User: The target is a plasmid stabilization protein from Candidatus Kaiserbacteria: MKLRLIPQATQDLHDIRAYLVPHSSSGAEHVRLAIESTIDLLALFPGIARNTDIEDVRVILVTSYPYLVYHRLTKKEVVVIHVRHSSRDFPTSSELERQ

The starting nanobody is: QVQLQESGGGLVQAGGSLRLSCAASERISSLEAVGWFRQGPGKEREFAAAINLRKDKTYYADSVKGRFTISRDNDKNTVYLQMNSLKPDDTAVYYCAARREDDSIVRFGGEYLDYWGQGTQVTVSS

Predicted complex (target, then binder):
């Protein structure tokens, strides 16, 4: 099972870290590990995620923290498109399809 | 094709413990992952716990973290789910599932290719 993050998803992770580190360095690390673990679990059992209203885009809630992982599946890969705080609005079609 | 058989379910009082077993038809060292999922009355099937057998890394749903422990025994070719401090909300049919390393994620037509057991009932009474 292969996992790939598009450039936007990588930027999302950097942005989350940049937001969290000034408030709590250890909290930022816990969130990073939780996101990583959720993505790992998604790659092992992709069926745990849910569909969204956008064709081929799926979502899963990060374990223990209020973050959502938006992704697509191919035959061989989980492609992570966005990672966002769950209190934010649902990404637009253009945001999910950029890349 | 992997065949899986769950055992260890039953009726238990709240606060009690059960250990579920998932026996595989092939060596578990040849699998990428094993997971436990559950479906309570009137609910959708949800993730409970999983182990990445290649990395020896474990994963837990928030609802079971600290109470459930997933483990493996290569000699017995079995993955276990130790369930402690059980609550009535833990009442469900528990399924084990496995993924082989080289299986495709999605078959033609969009269906996932995971192997599943038939399930074992866990009932927690007050």
């Amino acid at each position: 099972m292969k996992l790939r993050l598009i450039p936007q998803a990588t930027q999302d992770l950097h942005d989350i870290r940049a937001y969290l580190v000034p408030h709590s360095s250890s909290g930022a690390e816990h969130v990073r590990l939780a996101i990583e673990s959720t993505i790992d679990l998604l790659a092992l059992f992709p069926g745990i995620a849910r569909n969204t209203d956008i064709e081929d885009v799926r979502v899963i809630l990060v374990t223990s923290y209020p973050y959502l992982v938006y992704h697509r599946l191919t035959k061989k890969e989980v492609v992570v498109i966005h990672v966002r705080h769950s209190s934010r609005d649902f990404p637009t079609s253009s945001e999910l399809e950029r890349q | 094709q992997v065949q899986l058989q769950e055992s260890g379910g039953g009726l238990v009082q709240a606060g009690g413990s059960l250990r579920l077993s998932c026996a595989a038809s092939e060596r578990i060292s040849s699998l990428e992952a094993v997971g436990w999922f559950r479906q309570g009355p009137g609910k959708e099937r949800e993730f409970a716990a999983a182990i990445n057998l290649r990395k020896d890394k474990t994963y837990y749903a928030d609802s079971v973290k600290g109470r459930f422990t997933i483990s493996r025994d290569n000699d017995k070719n079995t993955v276990y789910l130790q369930m402690n401090s059980l609550k009535p909300d833990d009442t469900a049919v528990y399924y084990c599932a496995a993924r082989r390393e080289d299986d495709s994620i999605v078959r033609f037509g969009g269906e996932y290719l995971d192997y599943w057991g038939q399930g074992t009932q866990v009932t927690v009474s007050s």

How does it sit on the target?

Advisor: The structures and binding outcomes here are all computed predictions, not measurements. Numbering runs sequentially along each chain, without an antibody scheme.

The binder's A33, F37, F47, A50 and Y59 cover a hydrophobic patch formed by target L41, L44, F45 and I48. Binder K57 and E44 form salt bridges with target D40 and R50, respectively. In CDR3, R99 rests on target M1 and L44, while I105 reaches the target loop around K75.

User: Trial 1 is G35→Q + S104→R. What happens?

Advisor: Binder G35 grazes target F45, and S104 grazes target K75. The pair ranks worse. Q35 presses against target F45, and R104 only brushes target M1. Binder F37 loses target F45 and I48, suggesting that glutamine crowds its neighbour out.

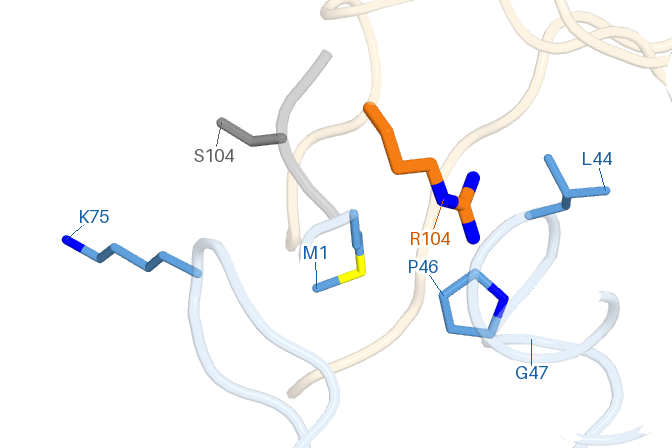
S104→R is shown with target M1, L44 and K75, with the old side chain gray, the new orange and target residues blue. Each close-up shows one of several predicted models, with close polar atoms joined by dashes; some don't hold up in repeat predictions, and the text doesn't count them.

User: And trial 2, S104→G + V106→Q?

Advisor: Binder S104 skims target K75, and V106 lies against target L73. The ranking is about level, so the starting design stays. G104 has no lasting contact, Q106 shifts to target T74 and K75, and binder I105 loses its backbone hydrogen bond to target K75. Gains and losses may cancel.

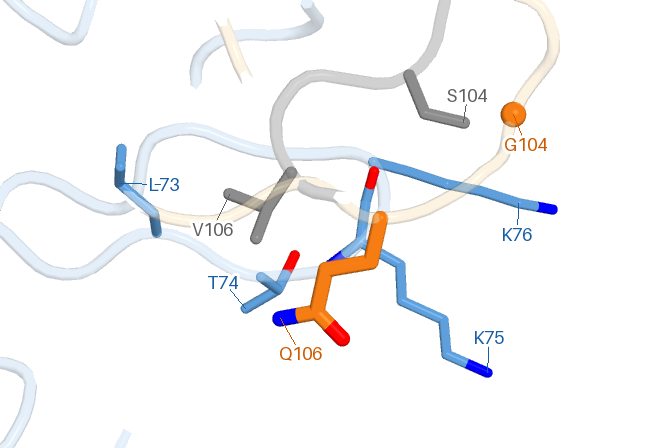
S104→G + V106→Q is shown with target L73 through K76.

User: What about trial 3, A33→Y + R99→W?

Advisor: Binder A33 sits on target L44 and F45, and R99 on target M1 and L44. This ranks far worse, with no reliable placement on the target. Two large rings may not fit over this patch.

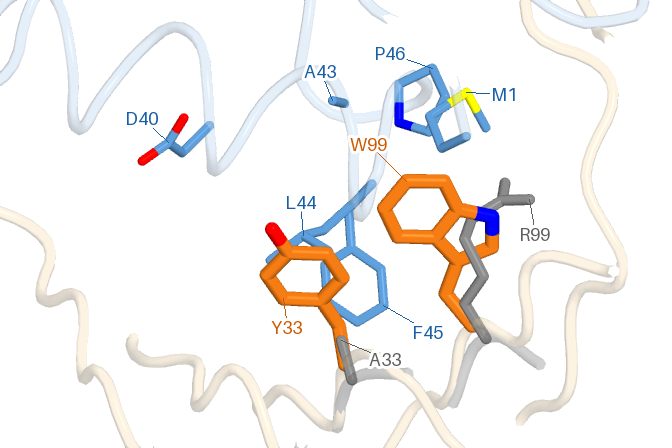
A33→Y + R99→W is overlaid on the earlier pose, beside target M1, L44 and F45.

User: How does trial 4, A50→V + R99→L, fare?

Advisor: Binder A50 touches target F45, and R99 touches target M1 and L44. The result ranks far worse. V50 adds target L41, but L99 only skims the patch, and CDR3 loses hydrogen bonds to target K75 and R58. The loop probably sits less securely.

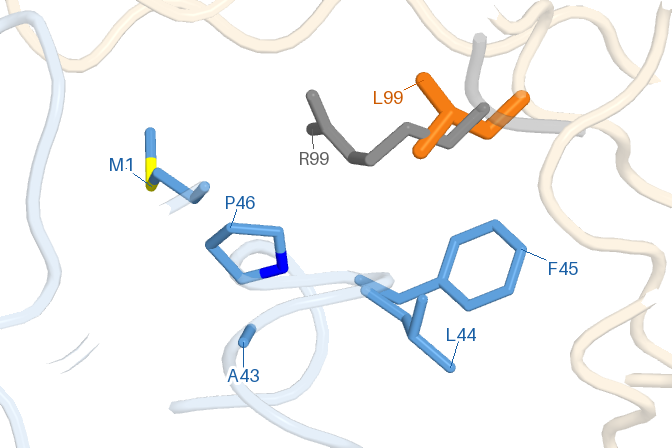
R99→L is shown with target M1, L44 and F45.

User: Trial 5 is I105→L + V106→L. What follows?

Advisor: Binder I105 contacts target M1, P46, L73 and K75 through E77, while V106 meets target L73. This ranks better and becomes the best design so far. L105 lies against target K2 and K76 through V78, and L106 against target L73 through K75. Both form backbone hydrogen bonds with target K75, and binder E32 gains a salt bridge to target K2. Leucine branches farther from the backbone, which may let the two loops pair more closely.

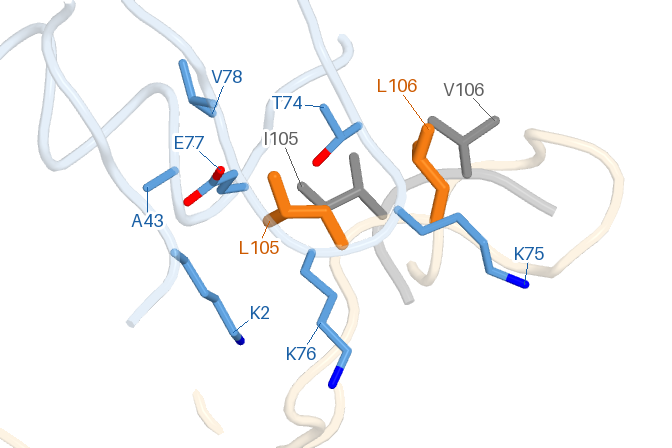
I105→L + V106→L is shown with target K2 and T74 through V78.

User: And trial 6, R99→F + R107→Y?

Advisor: Binder R99 rests on target L44, near the similarly charged target K2, while R107 has no stable partner. The variant ranks far worse and finds no dependable pose. Any relief from charge repulsion seems to be outweighed.

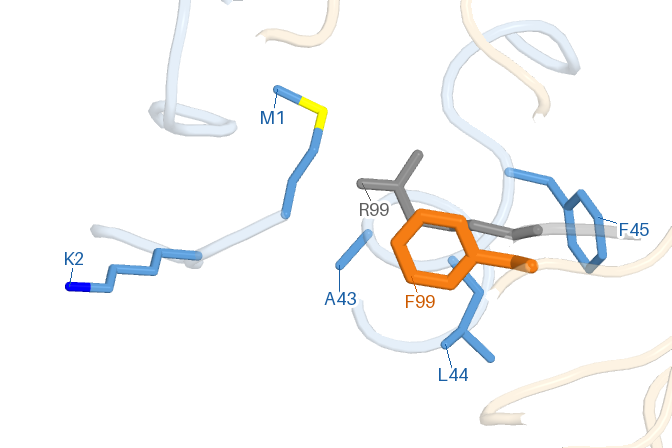
R99→F is shown with target K2, L44 and F45.

User: What does trial 7, A98→F + L105→N, do?

Advisor: Binder A98 grazes target F45, and L105 meets target K2 and the K75 loop. The ranking hardly moves, and neither substitution is kept. F98 still only grazes, and N105 merely brushes target K75. Binder L106 picks up target M1 and P46, perhaps compensating.

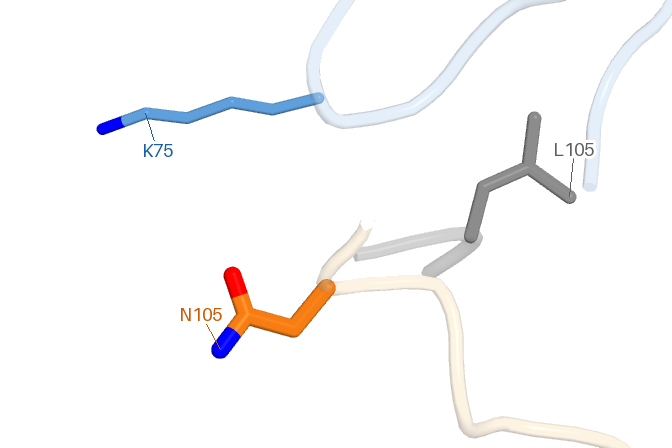
L105→N is shown near target K75, with the old binder overlaid on the new pose.

User: What about trial 8, L106→M + R107→E?

Advisor: Binder L106 spans target L73 through K75, while R107 makes no lasting contact. This pair ranks worse. M106 keeps only target L73, and E107 finds no partner. Losing the backbone bond from position 106 to target K75 may contribute.

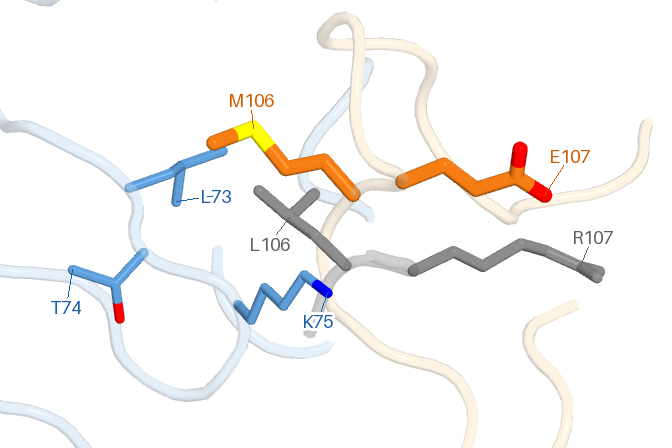
L106→M + R107→E is shown with target L73, T74 and K75.

User: Trial 9 is V34→F + D103→E + S104→W + Y112→A. How does it go?

Advisor: Binder V34 grazes target F45, while D103 and S104 skim target lysines. Y112 covers target P46 and G47 and hydrogen-bonds to target R58. The combination ranks far worse, without a trustworthy pose. Added bulk or the lost ring could be responsible, but neither is isolated.

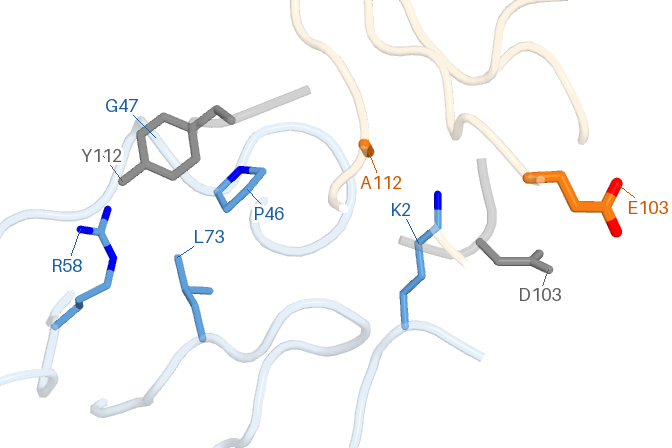
D103→E + Y112→A is overlaid on the earlier pose, beside target K2, P46 and R58.

User: And trial 10, A97→S + Y112→R?

Advisor: Binder A97 brushes target F45, and Y112 engages target P46, G47 and R58. The pair ranks better and is carried forward. S97 still only brushes, R112 has no stable partner, and binder L106 loses its backbone bond to target K75. The contacts do not explain this gain.

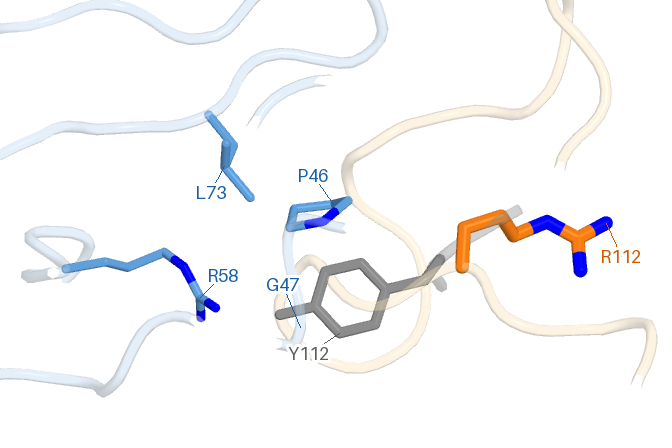
Y112→R is shown with target P46, G47, R58 and L73.

User: What happens in trial 11, Y59→K + L113→F?

Advisor: Binder Y59 lies across target S37, D40, L41 and L44, while L113 has no lasting contact. This ranks far worse, and the pose becomes uncertain. Lysine probably cannot replace a broad ring against the target helix.

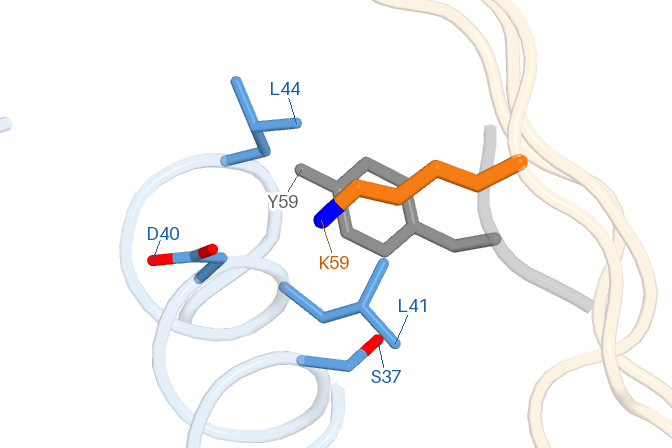
Y59→K is shown with target S37, D40, L41 and L44.

User: And trial 12, Y59→K + S104→W?

Advisor: Binder Y59 covers that helix, and S104 grazes target K75. Again the design ranks far worse, with no reliable pose. The shared Y59→K is the likeliest cause, though it is never tested alone.

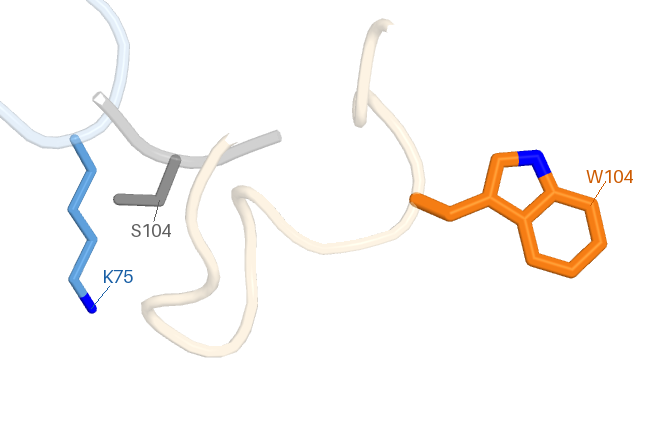
S104→W is overlaid on the earlier pose, beside target K75.

User: How about trial 13, G35→A + L106→S?

Advisor: Binder G35 skims target F45, and L106 rests along target L73 through K75. The variant ranks worse. A35 now presses on target F45, but S106 disengages, and binder E32 loses its salt bridge. Serine may be too small to hold the target loop.

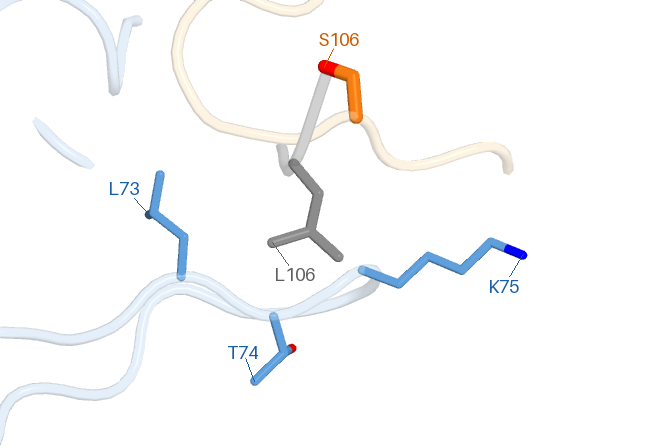
L106→S is shown with target L73, T74 and K75.

User: Trial 14 is E32→T + N52→K + E101→Y + E111→D. What results?

Advisor: Binder E32 pairs with target K2 and, like N52, touches target L44. E101 grazes target K2, and E111 has no steady partner. Together the substitutions rank far worse. K52 keeps target L44, T32 only brushes it, and Y101 and D111 stay unengaged. Removing acids near target K2, and the salt bridge with them, plausibly hurts.

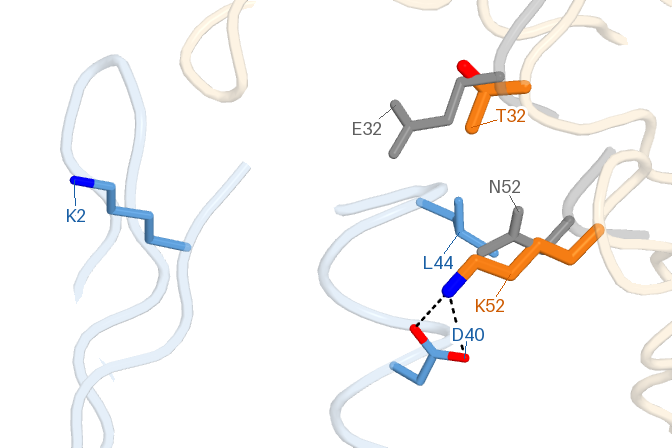
E32→T + N52→K is shown with target K2, D40 and L44.

User: And trial 15, G35→Y + R99→L?

Advisor: Binder G35 grazes target F45, and R99 lies on target L44. The pair ranks far worse. The binder docks differently, with Y35 against target F45, G47 and I48 and hydrogen-bonded to the G47 backbone, while L99 skims target P46. The ring may win its contacts by displacing the binder.

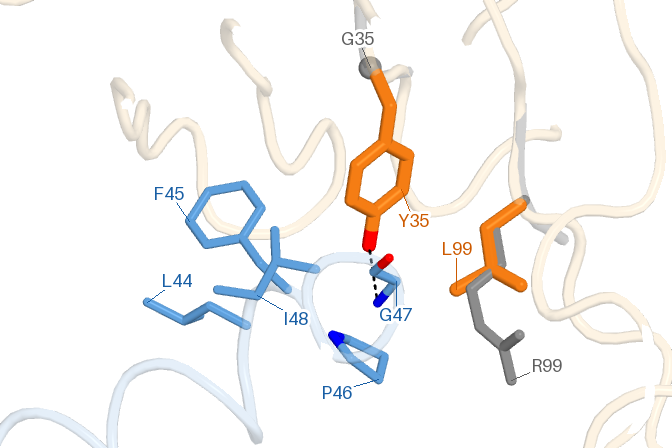
G35→Y + R99→L is shown with target L44 through I48, with the old binder overlaid on the new pose.

User: What about trial 16, V34→I + S97→A + S104→D + R112→Y?

Advisor: Binder V34 and S97 brush target F45, S104 brushes target K75, and R112 has no lasting contact. This ranks better and becomes the best design so far. D104 forms salt bridges with target K75 and K76. The restored Y112 covers target P46, G47 and L73 and hydrogen-bonds to target R58, while I34 and A97 remain marginal. Binder R99 also gains a hydrogen bond to the target L44 backbone. Matching an acid to the lysine pair is a plausible reason, but the four substitutions share the credit.

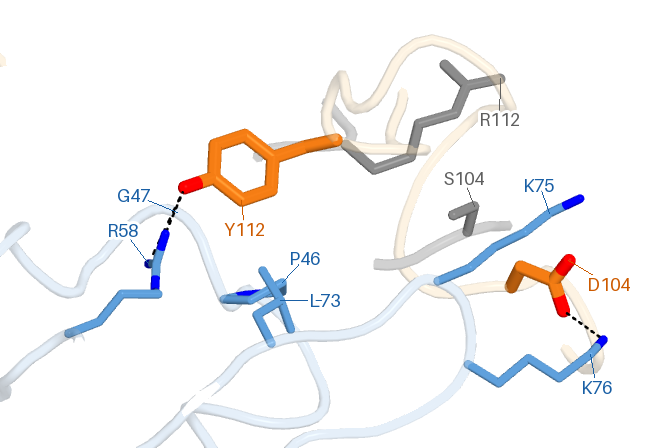
S104→D + R112→Y is shown with target P46, R58, K75 and K76.

User: How does trial 17, A33→I + K57→R + R99→M + L105→R, fare?

Advisor: Binder A33 touches target L44 and F45, K57 bonds to target S37 and D40, R99 holds target L44, and L105 meets target K2 and the K75 loop. The set ranks far worse, with no dependable placement. Crowding at 33, the lost arginine at 99 or positive charge beside target lysines could each contribute.

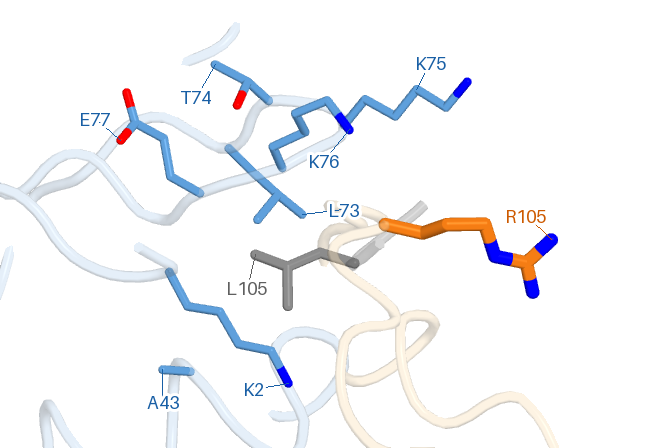
L105→R is overlaid on the earlier pose, beside target K2, K75 and K76.

User: And trial 18, G35→I + L105→N + L106→K + F108→T?

Advisor: Binder G35 skims target F45, both leucines pair with the target K75 backbone, and F108 has no stable partner. This ranks far worse. I35 meets target F45 as binder F37 loses it, N105 only grazes target K75, and K106 and T108 are unengaged. The patch and the loop both appear disturbed.

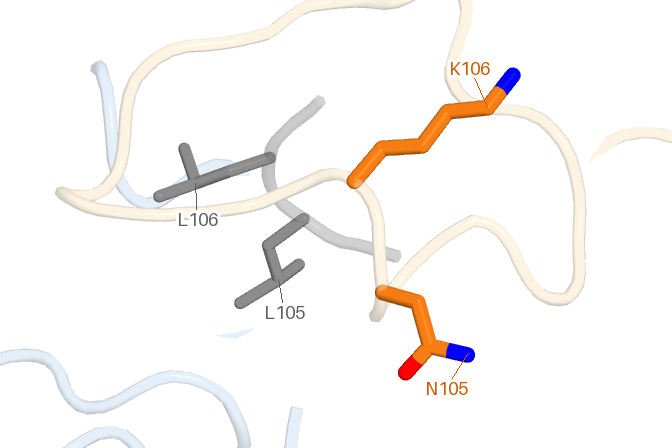
L105→N + L106→K is shown with the old binder overlaid on the new pose and no target residue near enough to draw.

User: Which design is best overall?

Advisor: The design from trial 16 ranks far better than the start and has a confident predicted interface. Its net substitutions are V34→I + S104→D + I105→L + V106→L, giving: QVQLQESGGGLVQAGGSLRLSCAASERISSLEAIGWFRQGPGKEREFAAAINLRKDKTYYADSVKGRFTISRDNDKNTVYLQMNSLKPDDTAVYYCAARREDDDLLRFGGEYLDYWGQGTQVTVSS

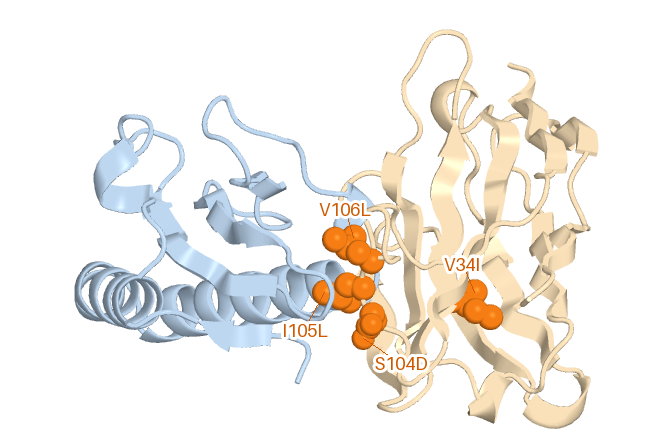
The final complex shows the target in pale blue, the binder in pale orange and side chains that differ from the start as orange spheres.

User: What does this target want from a binder?

Advisor: The predictions favor covering the target's L41, L44, F45 and I48 patch with aromatic binder residues F37, F47 and Y59, while keeping A33 and G35 small. Around the patch, they favor complementary charges: binder E32 with target K2, E44 with target R50, K57 with target D40, and D104 with target K75 and K76.

In CDR3, leucines at 105 and 106 suit the target's K75 loop, although a variant with asparagine at 105 ranks about level. Binder Y112 fits by target P46 and R58 but appears replaceable.

The predictions disfavor enlarging binder positions 33 or 35, putting lysine at 59, giving up leucine at 106, or swapping R99 for a hydrophobic residue. Each warning is an inference from substitutions made in combination.